Side-chain swaps in a nanobody against glutathione transferase

The target was a glutathione transferase from Ecdysozoa: MVNYKLTYFNVTGLAEPIRLLLHQSGIKFEDIRFDFEEWPKIKPTTPLGQVPVLEIDGKPFVQSKAIARFIARKNN

The starting nanobody, numbered sequentially rather than by an antibody scheme, was: QVQLQESGGGSVQAGGSLRLSCVASGSSFRITPFDWYRQAPGKQRELVAGIYGKNRTVYGDFVKGRFTISRDNAKNTVYLQMDSLKPEDTAVYYCAALGRIGLFGYQEYWGHGTQVTVSS

Here is the predicted structure of the unmutated complex.
């Protein structure tokens, strides 16, 4: 079983591209949401001080375009 | 492209004060969150102060009420007021900000640093 975990800002609804792609692809994922006030707590968990971060079985992927291409390829 | 420029560093005697400024510029830049770090020779970079969201501030334990972070969103500027300076505060001070990259990404941007020297 592949474990997906997304860390990104708390955007109301499913308007943000990465969450929308995961949902439309039927991929179950842990959805870690945070506000700007929480950034000091989140920053140490990010590999380059960047969000979004998608973890696949613990391996982190950054940069929104690379993440989107990966999800689209997996969904066919 | 986001750029950060520190200013206000210099030399002071112990007990003195300095005010650092960090001005952010760039066509896509939005300032939130914002940090000050420092690095003394031979030491790891450490958090001095941060300002996040509306009014949340964080300070490193060594600050002990001597420094105050503030910001002016209209000028895209963050300040660090440094009072009761000690020789151990001697370091290069860097500002860092979380800014947008691309359509929905955020990454950390860093200034070049400003030297603060406190003599006994």
């Amino acid at each position: 079983m592949v474990n997906y975990k997304l860390t990104y800002f708390n955007v109301t609804g499913l308007a943000e591209p990465i969450r929308l792609l995961l949902h439309q692809s039927g991929i179950k994922f842990e959805d870690i949401r945070f506000d700007f006030e929480e950034w000091p707590k989140i920053k140490p968990t990010t590999p380059l001080g960047q969000v979004p971060v998608l973890e696949i079985d613990g391996k982190p992927f950054v940069q929104s375009k690379a993440i989107a291409r990966f999800i689209a390829r997996k969904n066919n | 492209q986001v750029q950060l420029q520190e200013s206000g560093g210099g030399s002071v005697q112990a007990g003195g004060s300095l005010r650092l400024s960090c001005v952010a510029s760039g066509s896509s830049f939005r300032i939130t969150p914002f940090d000050w770090y420092r690095q003394a020779p031979g030491k790891q970079r450490e958090l001095v102060a941060g300002i996040y969201g509306k009014n949340r501030t964080v300070y490193g334990d060594f600050v002990k009420g001597r420094f105050t972070i503030s910001r002016d969103n209209a000028k895209n500027t963050v300040y660090l007021q440094m009072d009761s300076l000690k020789p151990e505060d001697t370091a290069v001070y860097y500002c860092a900000a979380l800014g947008r990259i691309g359509l929905f990404g955020y990454q950390e941007y860093w200034g070049h640093g400003t030297q603060v020297t406190v003599s006994s």

All structures and binding outcomes here were computed, not measured.

The first design combined G53D and R56N in CDR2 with L98I in CDR3. G53 had only grazed the target's F36 and E37, R56 had hydrogen-bonded to the E37 backbone, and L98 had rested on target F9 and W39. Predicted binding was weaker, so the starting nanobody remained the current lead. The variant had no reliable pose, leaving the cause open, although an aspartate near E37 could have brought like charges together.

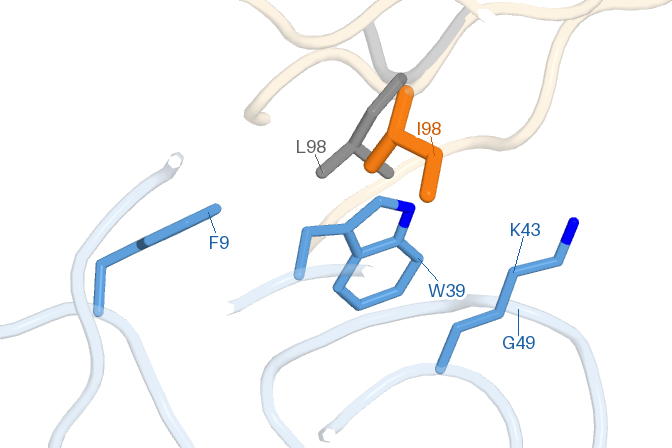
L98I laid onto the earlier pose near target F9 and W39, with the old side chain gray, the new one orange and target residues blue. Each close-up shows one of several predicted models, with close polar atoms joined by dashes; some don't hold up in repeat predictions, and the text doesn't count them.

The next design made two CDR3 swaps, L98V and Y106T. L98 had touched target F9 and W39, while Y106 had lain against Y8, F9, F36 and V51 and paired its backbone with that of V51. The calculation disfavored the pair and could not place the nanobody with confidence. Both replacements were smaller and may have left this largely aromatic surface poorly covered.

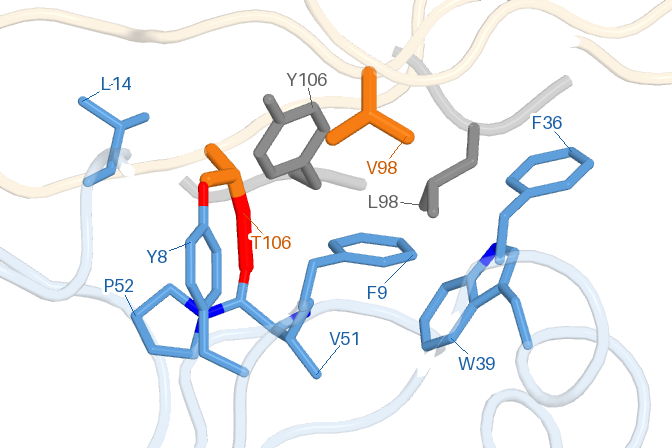
Y106T and L98V with target Y8, F9, F36, W39 and V51.

Y52H in CDR2 came with F104W in CDR3. Y52 had contacted target E37 and P40. F104 had sat among target P17, I18, P52 and S64, with a backbone hydrogen bond to Y8. Predicted binding weakened. No dependable pose emerged to show why, but simply keeping both positions aromatic had not been enough.

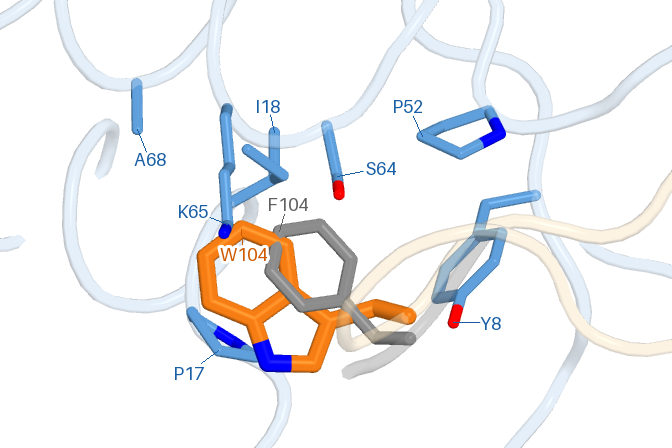
F104W among target Y8, P17, I18, P52 and S64.

P33I in CDR1 was paired with G105D in CDR3. P33 had leaned on target F36 and W39, and G105 had merely brushed V51, P52 and S64. Predicted binding was much stronger, and this design became the current lead. I33 kept both aromatic partners. D105 lay against target Q63 and S64, hydrogen-bonding to both the backbone and side chain of S64. Elsewhere, binder L47 reached target P40, Y52 traded P40 for F36, and Q107 bonded to the G49 backbone. A carboxylate is a good hydrogen-bond acceptor and plausibly anchored the loop where glycine could not, though I33 may have shared the credit.

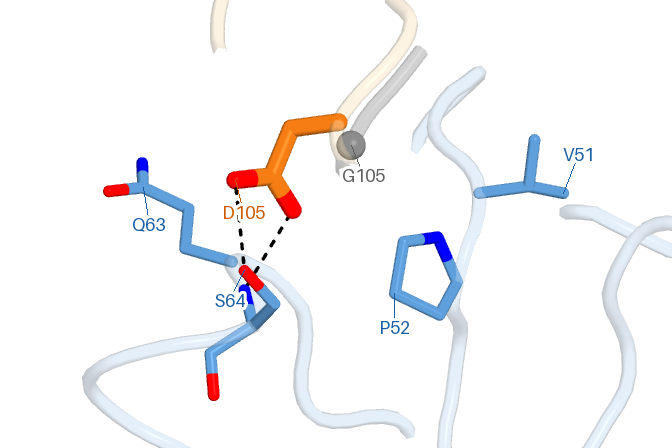
G105D beside target V51, P52, Q63 and S64.

On that lead, R56Y, F104I and E108S were tried together. R56 had by then formed a salt bridge with target E37, and F104 had touched A15 and P17 while bonding to Y8. E108, in CDR3, had contacted target W39, K43 and G49, pairing backbones with G49. The calculation strongly disfavored the design, and its pose was uncertain. Losing two charges that complemented the target may have mattered, as may losing the ring at 104.

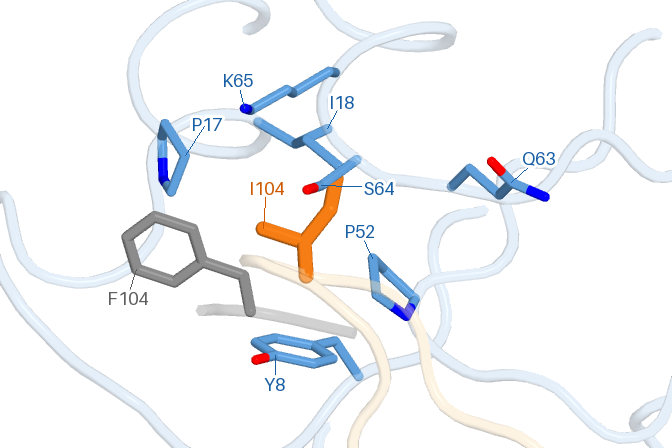
F104I laid onto the earlier pose near target Y8, P17 and S64.

Another design introduced two lysines, Y52K and F104K. Y52 had covered target F36 and E37, and F104 had covered A15 and P17. Predicted binding was far weaker. K52 retained only F36, forming no salt bridge with E37, while K104 kept P17 and the backbone bond to Y8 but lost A15. Binder R56 and V58 gained contact with F36, but T32 lost it and W110 left target K43. Flexible, charged chains were probably poor substitutes for these rings.

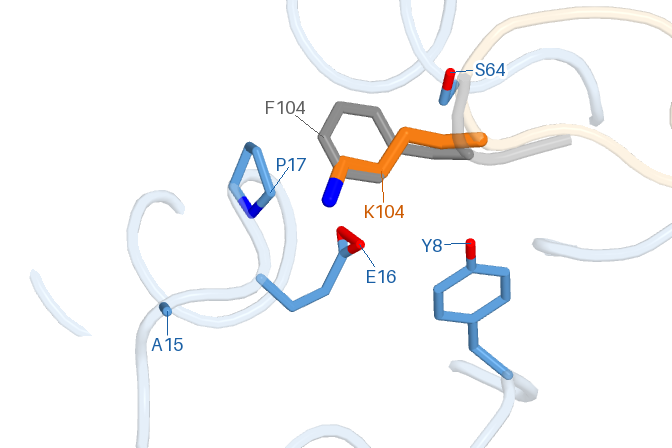
F104K with target Y8, A15, E16 and P17.

Q107H and E108S changed neighboring CDR3 positions. Q107 had hydrogen-bonded to target Q50 and the G49 backbone, and E108 had lain against W39, K43 and G49. This pair was heavily disfavored by the calculation, with no trustworthy pose. Serine would have offered less surface and no negative charge to K43, but histidine's part could not be separated.

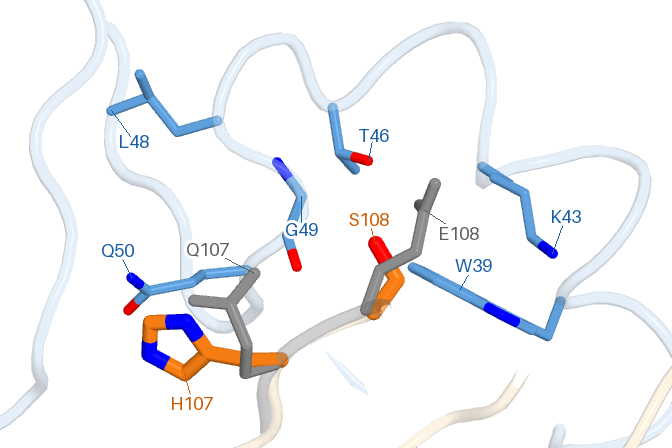
E108S and Q107H laid onto the earlier pose near target W39, K43, G49 and Q50.

L98I returned alongside D105L. L98 had rested on target F9 and W39, and D105 had touched Q63 and bonded to S64. Predicted binding became much weaker, and the nanobody's placement was unresolved. Leucine resembles aspartate in shape but its side chain cannot accept hydrogen bonds, which may have undone the attachment to S64.

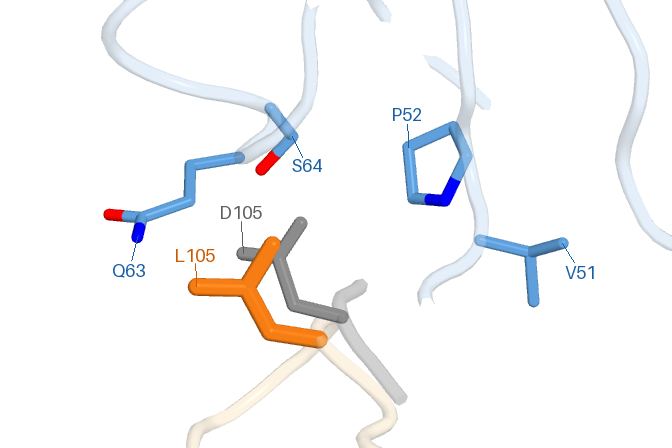
D105L laid onto the earlier pose beside target Q63 and S64.

The following design combined Y52W, D105G and Y106T. Y52 had met target F36 and E37, D105 had held Q63 and S64, and Y106 had contacted Y8, F9 and V51. The calculation went strongly against it and settled on no clear pose. Trimming two adjacent CDR3 side chains may have removed polar and aromatic support at once, whatever tryptophan contributed.

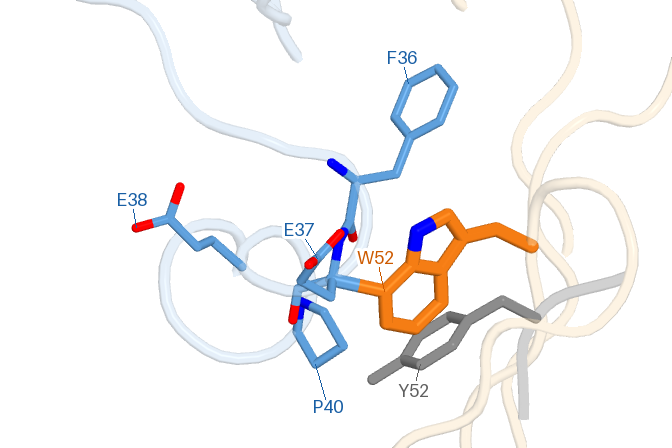
Y52W near target F36, E37 and P40.

T32V in CDR1 was joined by V58Y in CDR2. T32 had touched target F36, whereas V58 had made no consistent contact. Predicted binding was stronger, and the current lead took on both swaps. V32 stayed on F36, and Y58 reached target E37 and P40. The larger ring probably covered unused surface, while valine's methyl in place of a hydroxyl may have suited the nonpolar F36. Neither swap was tested alone.

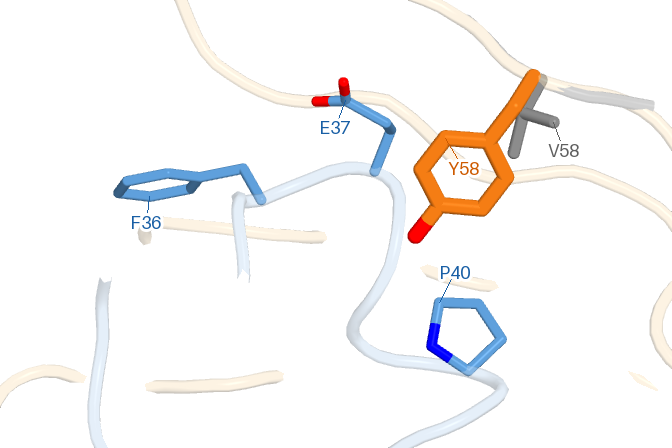
V58Y with target F36, E37 and P40.

F104L and D105E came next. F104 had lain on target A15 and P17, and D105 on Q63 and S64. The outcome was much weaker predicted binding. L104 kept the backbone bond to Y8 but moved to target L14 and S64. E105 still hydrogen-bonded to S64 but lost the close fit against Q63 and S64, and binder Q107 switched its backbone partner from G49 to L48. Similar chemistry in different shapes apparently seated the loop less well.

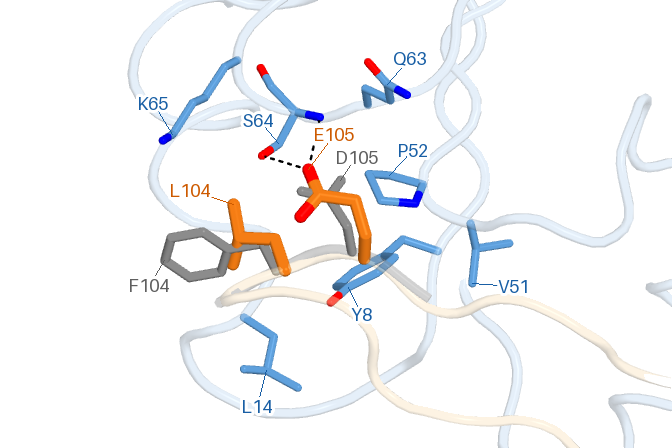
F104L and D105E with target Y8, L14, Q63 and S64.

D105G was then combined with Y106F. D105 had bonded to target S64, and Y106 had contacted Y8, F9 and V51. The calculation disfavored this design by a wide margin. F106 preserved the tyrosine's contacts, including the backbone pairing with V51, whereas G105 only skimmed the target. Binder E108 also lost its packing on target K43. The missing aspartate was the likelier cause, though a role for the tyrosine hydroxyl could not be excluded.

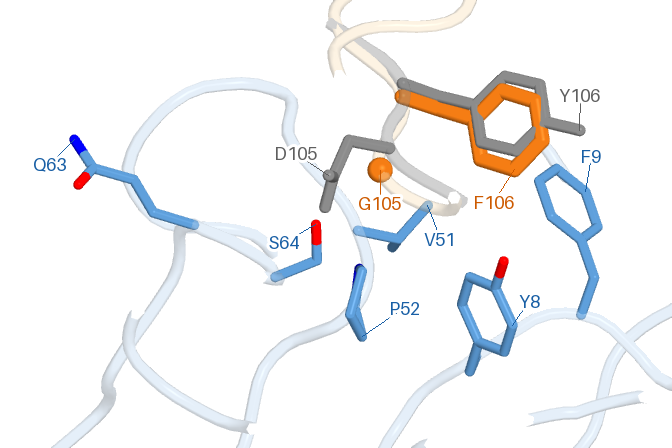
Y106F and D105G with target Y8, F9, V51 and S64.

R56K, Q107R and E108D formed another design. R56 no longer had a stable contact, and Q107 had hydrogen-bonded to target G49 and Q50. E108 had made a salt bridge with K43 and paired backbones with G49. The calculation favored this design, so all three swaps entered the current lead. K56 still lacked a steady partner, and R107 lay against Q50 without the former hydrogen bonds. D108 kept the glutamate's interactions and added W39. The shorter acid may have fitted more snugly, but the contacts only partly explained the gain.

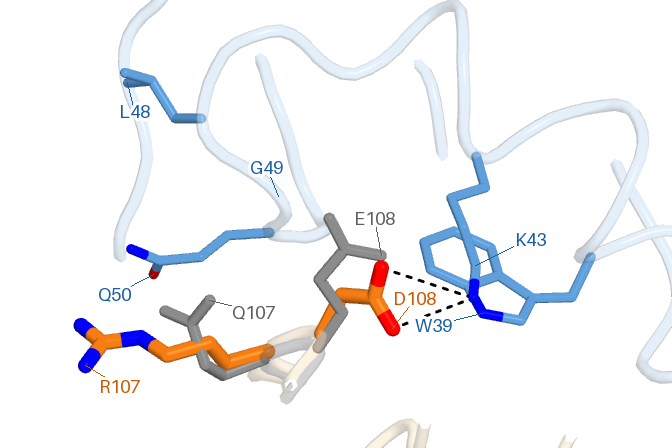
E108D and Q107R with target W39, K43, G49 and Q50.

Y58Q accompanied D105Y. Y58 had covered target E37 and P40, and D105 had engaged Q63 and S64. Predicted binding was considerably weaker. Q58 exchanged its packing for a hydrogen bond to the E37 backbone, and Y105 left S64 to bond with target Q50. The new bonds apparently did not repay the loss of the ring contact and the S64 anchor.

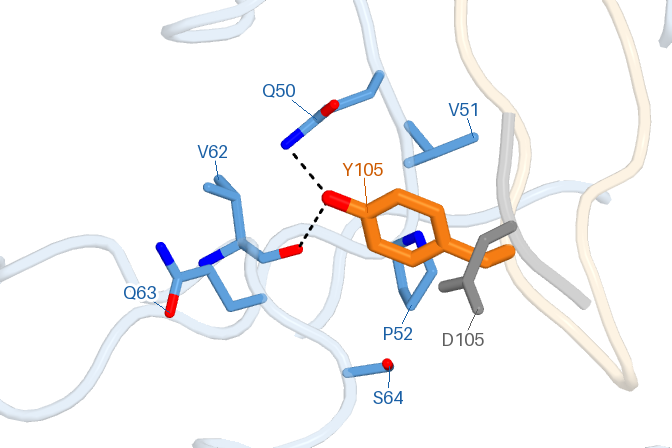
D105Y near target Q50, Q63 and S64.

V32Y and Y106L added a ring to CDR1 and took one from CDR3. V32 had touched target F36, and Y106 had touched Y8, F9 and V51. The calculation strongly disfavored the combination. Y32 additionally reached target L14, while L106 kept Y8, F9 and the backbone pairing but no longer pressed against V51. Binder D108 lost packing on G49, and W110 lost K43. Despite fresh contacts from binder L98 and F104, the loop may have fitted less well overall.

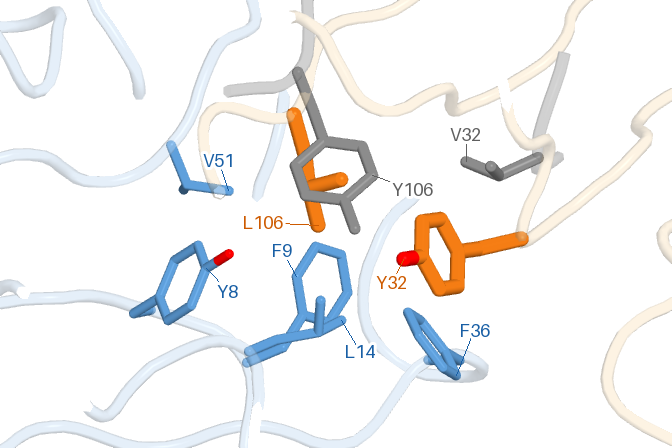
Y106L and V32Y with target Y8, F9, L14, F36 and V51.

F104G was tried with R107K. F104 had rested on target A15 and P17, and R107 on Q50. Predicted binding was weaker. K107 maintained the Q50 contact, while G104 kept only the backbone bond to Y8. Losing the ring's nonpolar contacts was the more likely explanation, although the lysine was not tested separately.

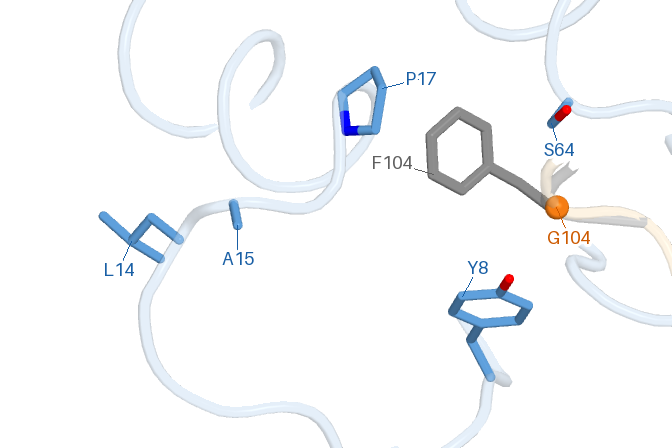
F104G near target Y8, A15 and P17.

The best design overall therefore carried T32V, P33I, R56K, V58Y, G105D, Q107R and E108D. It had a confidently modelled interface and much stronger predicted binding than the start.

Its sequence was: QVQLQESGGGSVQAGGSLRLSCVASGSSFRIVIFDWYRQAPGKQRELVAGIYGKNKTYYGDFVKGRFTISRDNAKNTVYLQMDSLKPEDTAVYYCAALGRIGLFDYRDYWGHGTQVTVSS

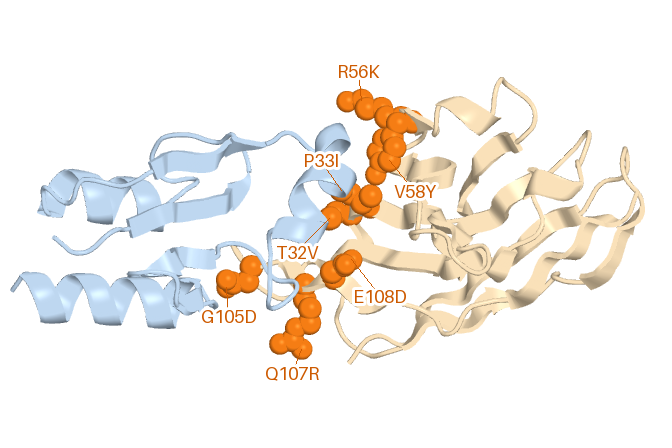
The final complex, with the target pale blue, the binder pale orange and side chains differing from the start as orange spheres.

For this target, the predictions favored a CDR3 that combined nonpolar packing with well-placed short acids. Binder L98 and Y106 covered the target's Y8, F9, W39 and V51 between them, and F104 covered A15 and P17. D105 supplied hydrogen bonds to target S64, and D108, together with D35 in CDR1, countered K43. Backbone bonds from binder positions 104, 106 and 108 to target Y8, V51 and G49 held the loop along the surface. Outside CDR3, the predictions favored aliphatic side chains at binder 32 and 33 against target F36 and W39, and tyrosines at 52 and 58 over F36, E37 and P40. Arginine was accommodated at 107 beside target Q50, while 56 needed no steady contact.

The calculation disfavored every design that replaced D105, even with glutamate, or altered Y52, L98, F104 or Y106, as well as both that put serine at 108. Because the swaps always came in groups, these were changes to be wary of rather than individually established faults.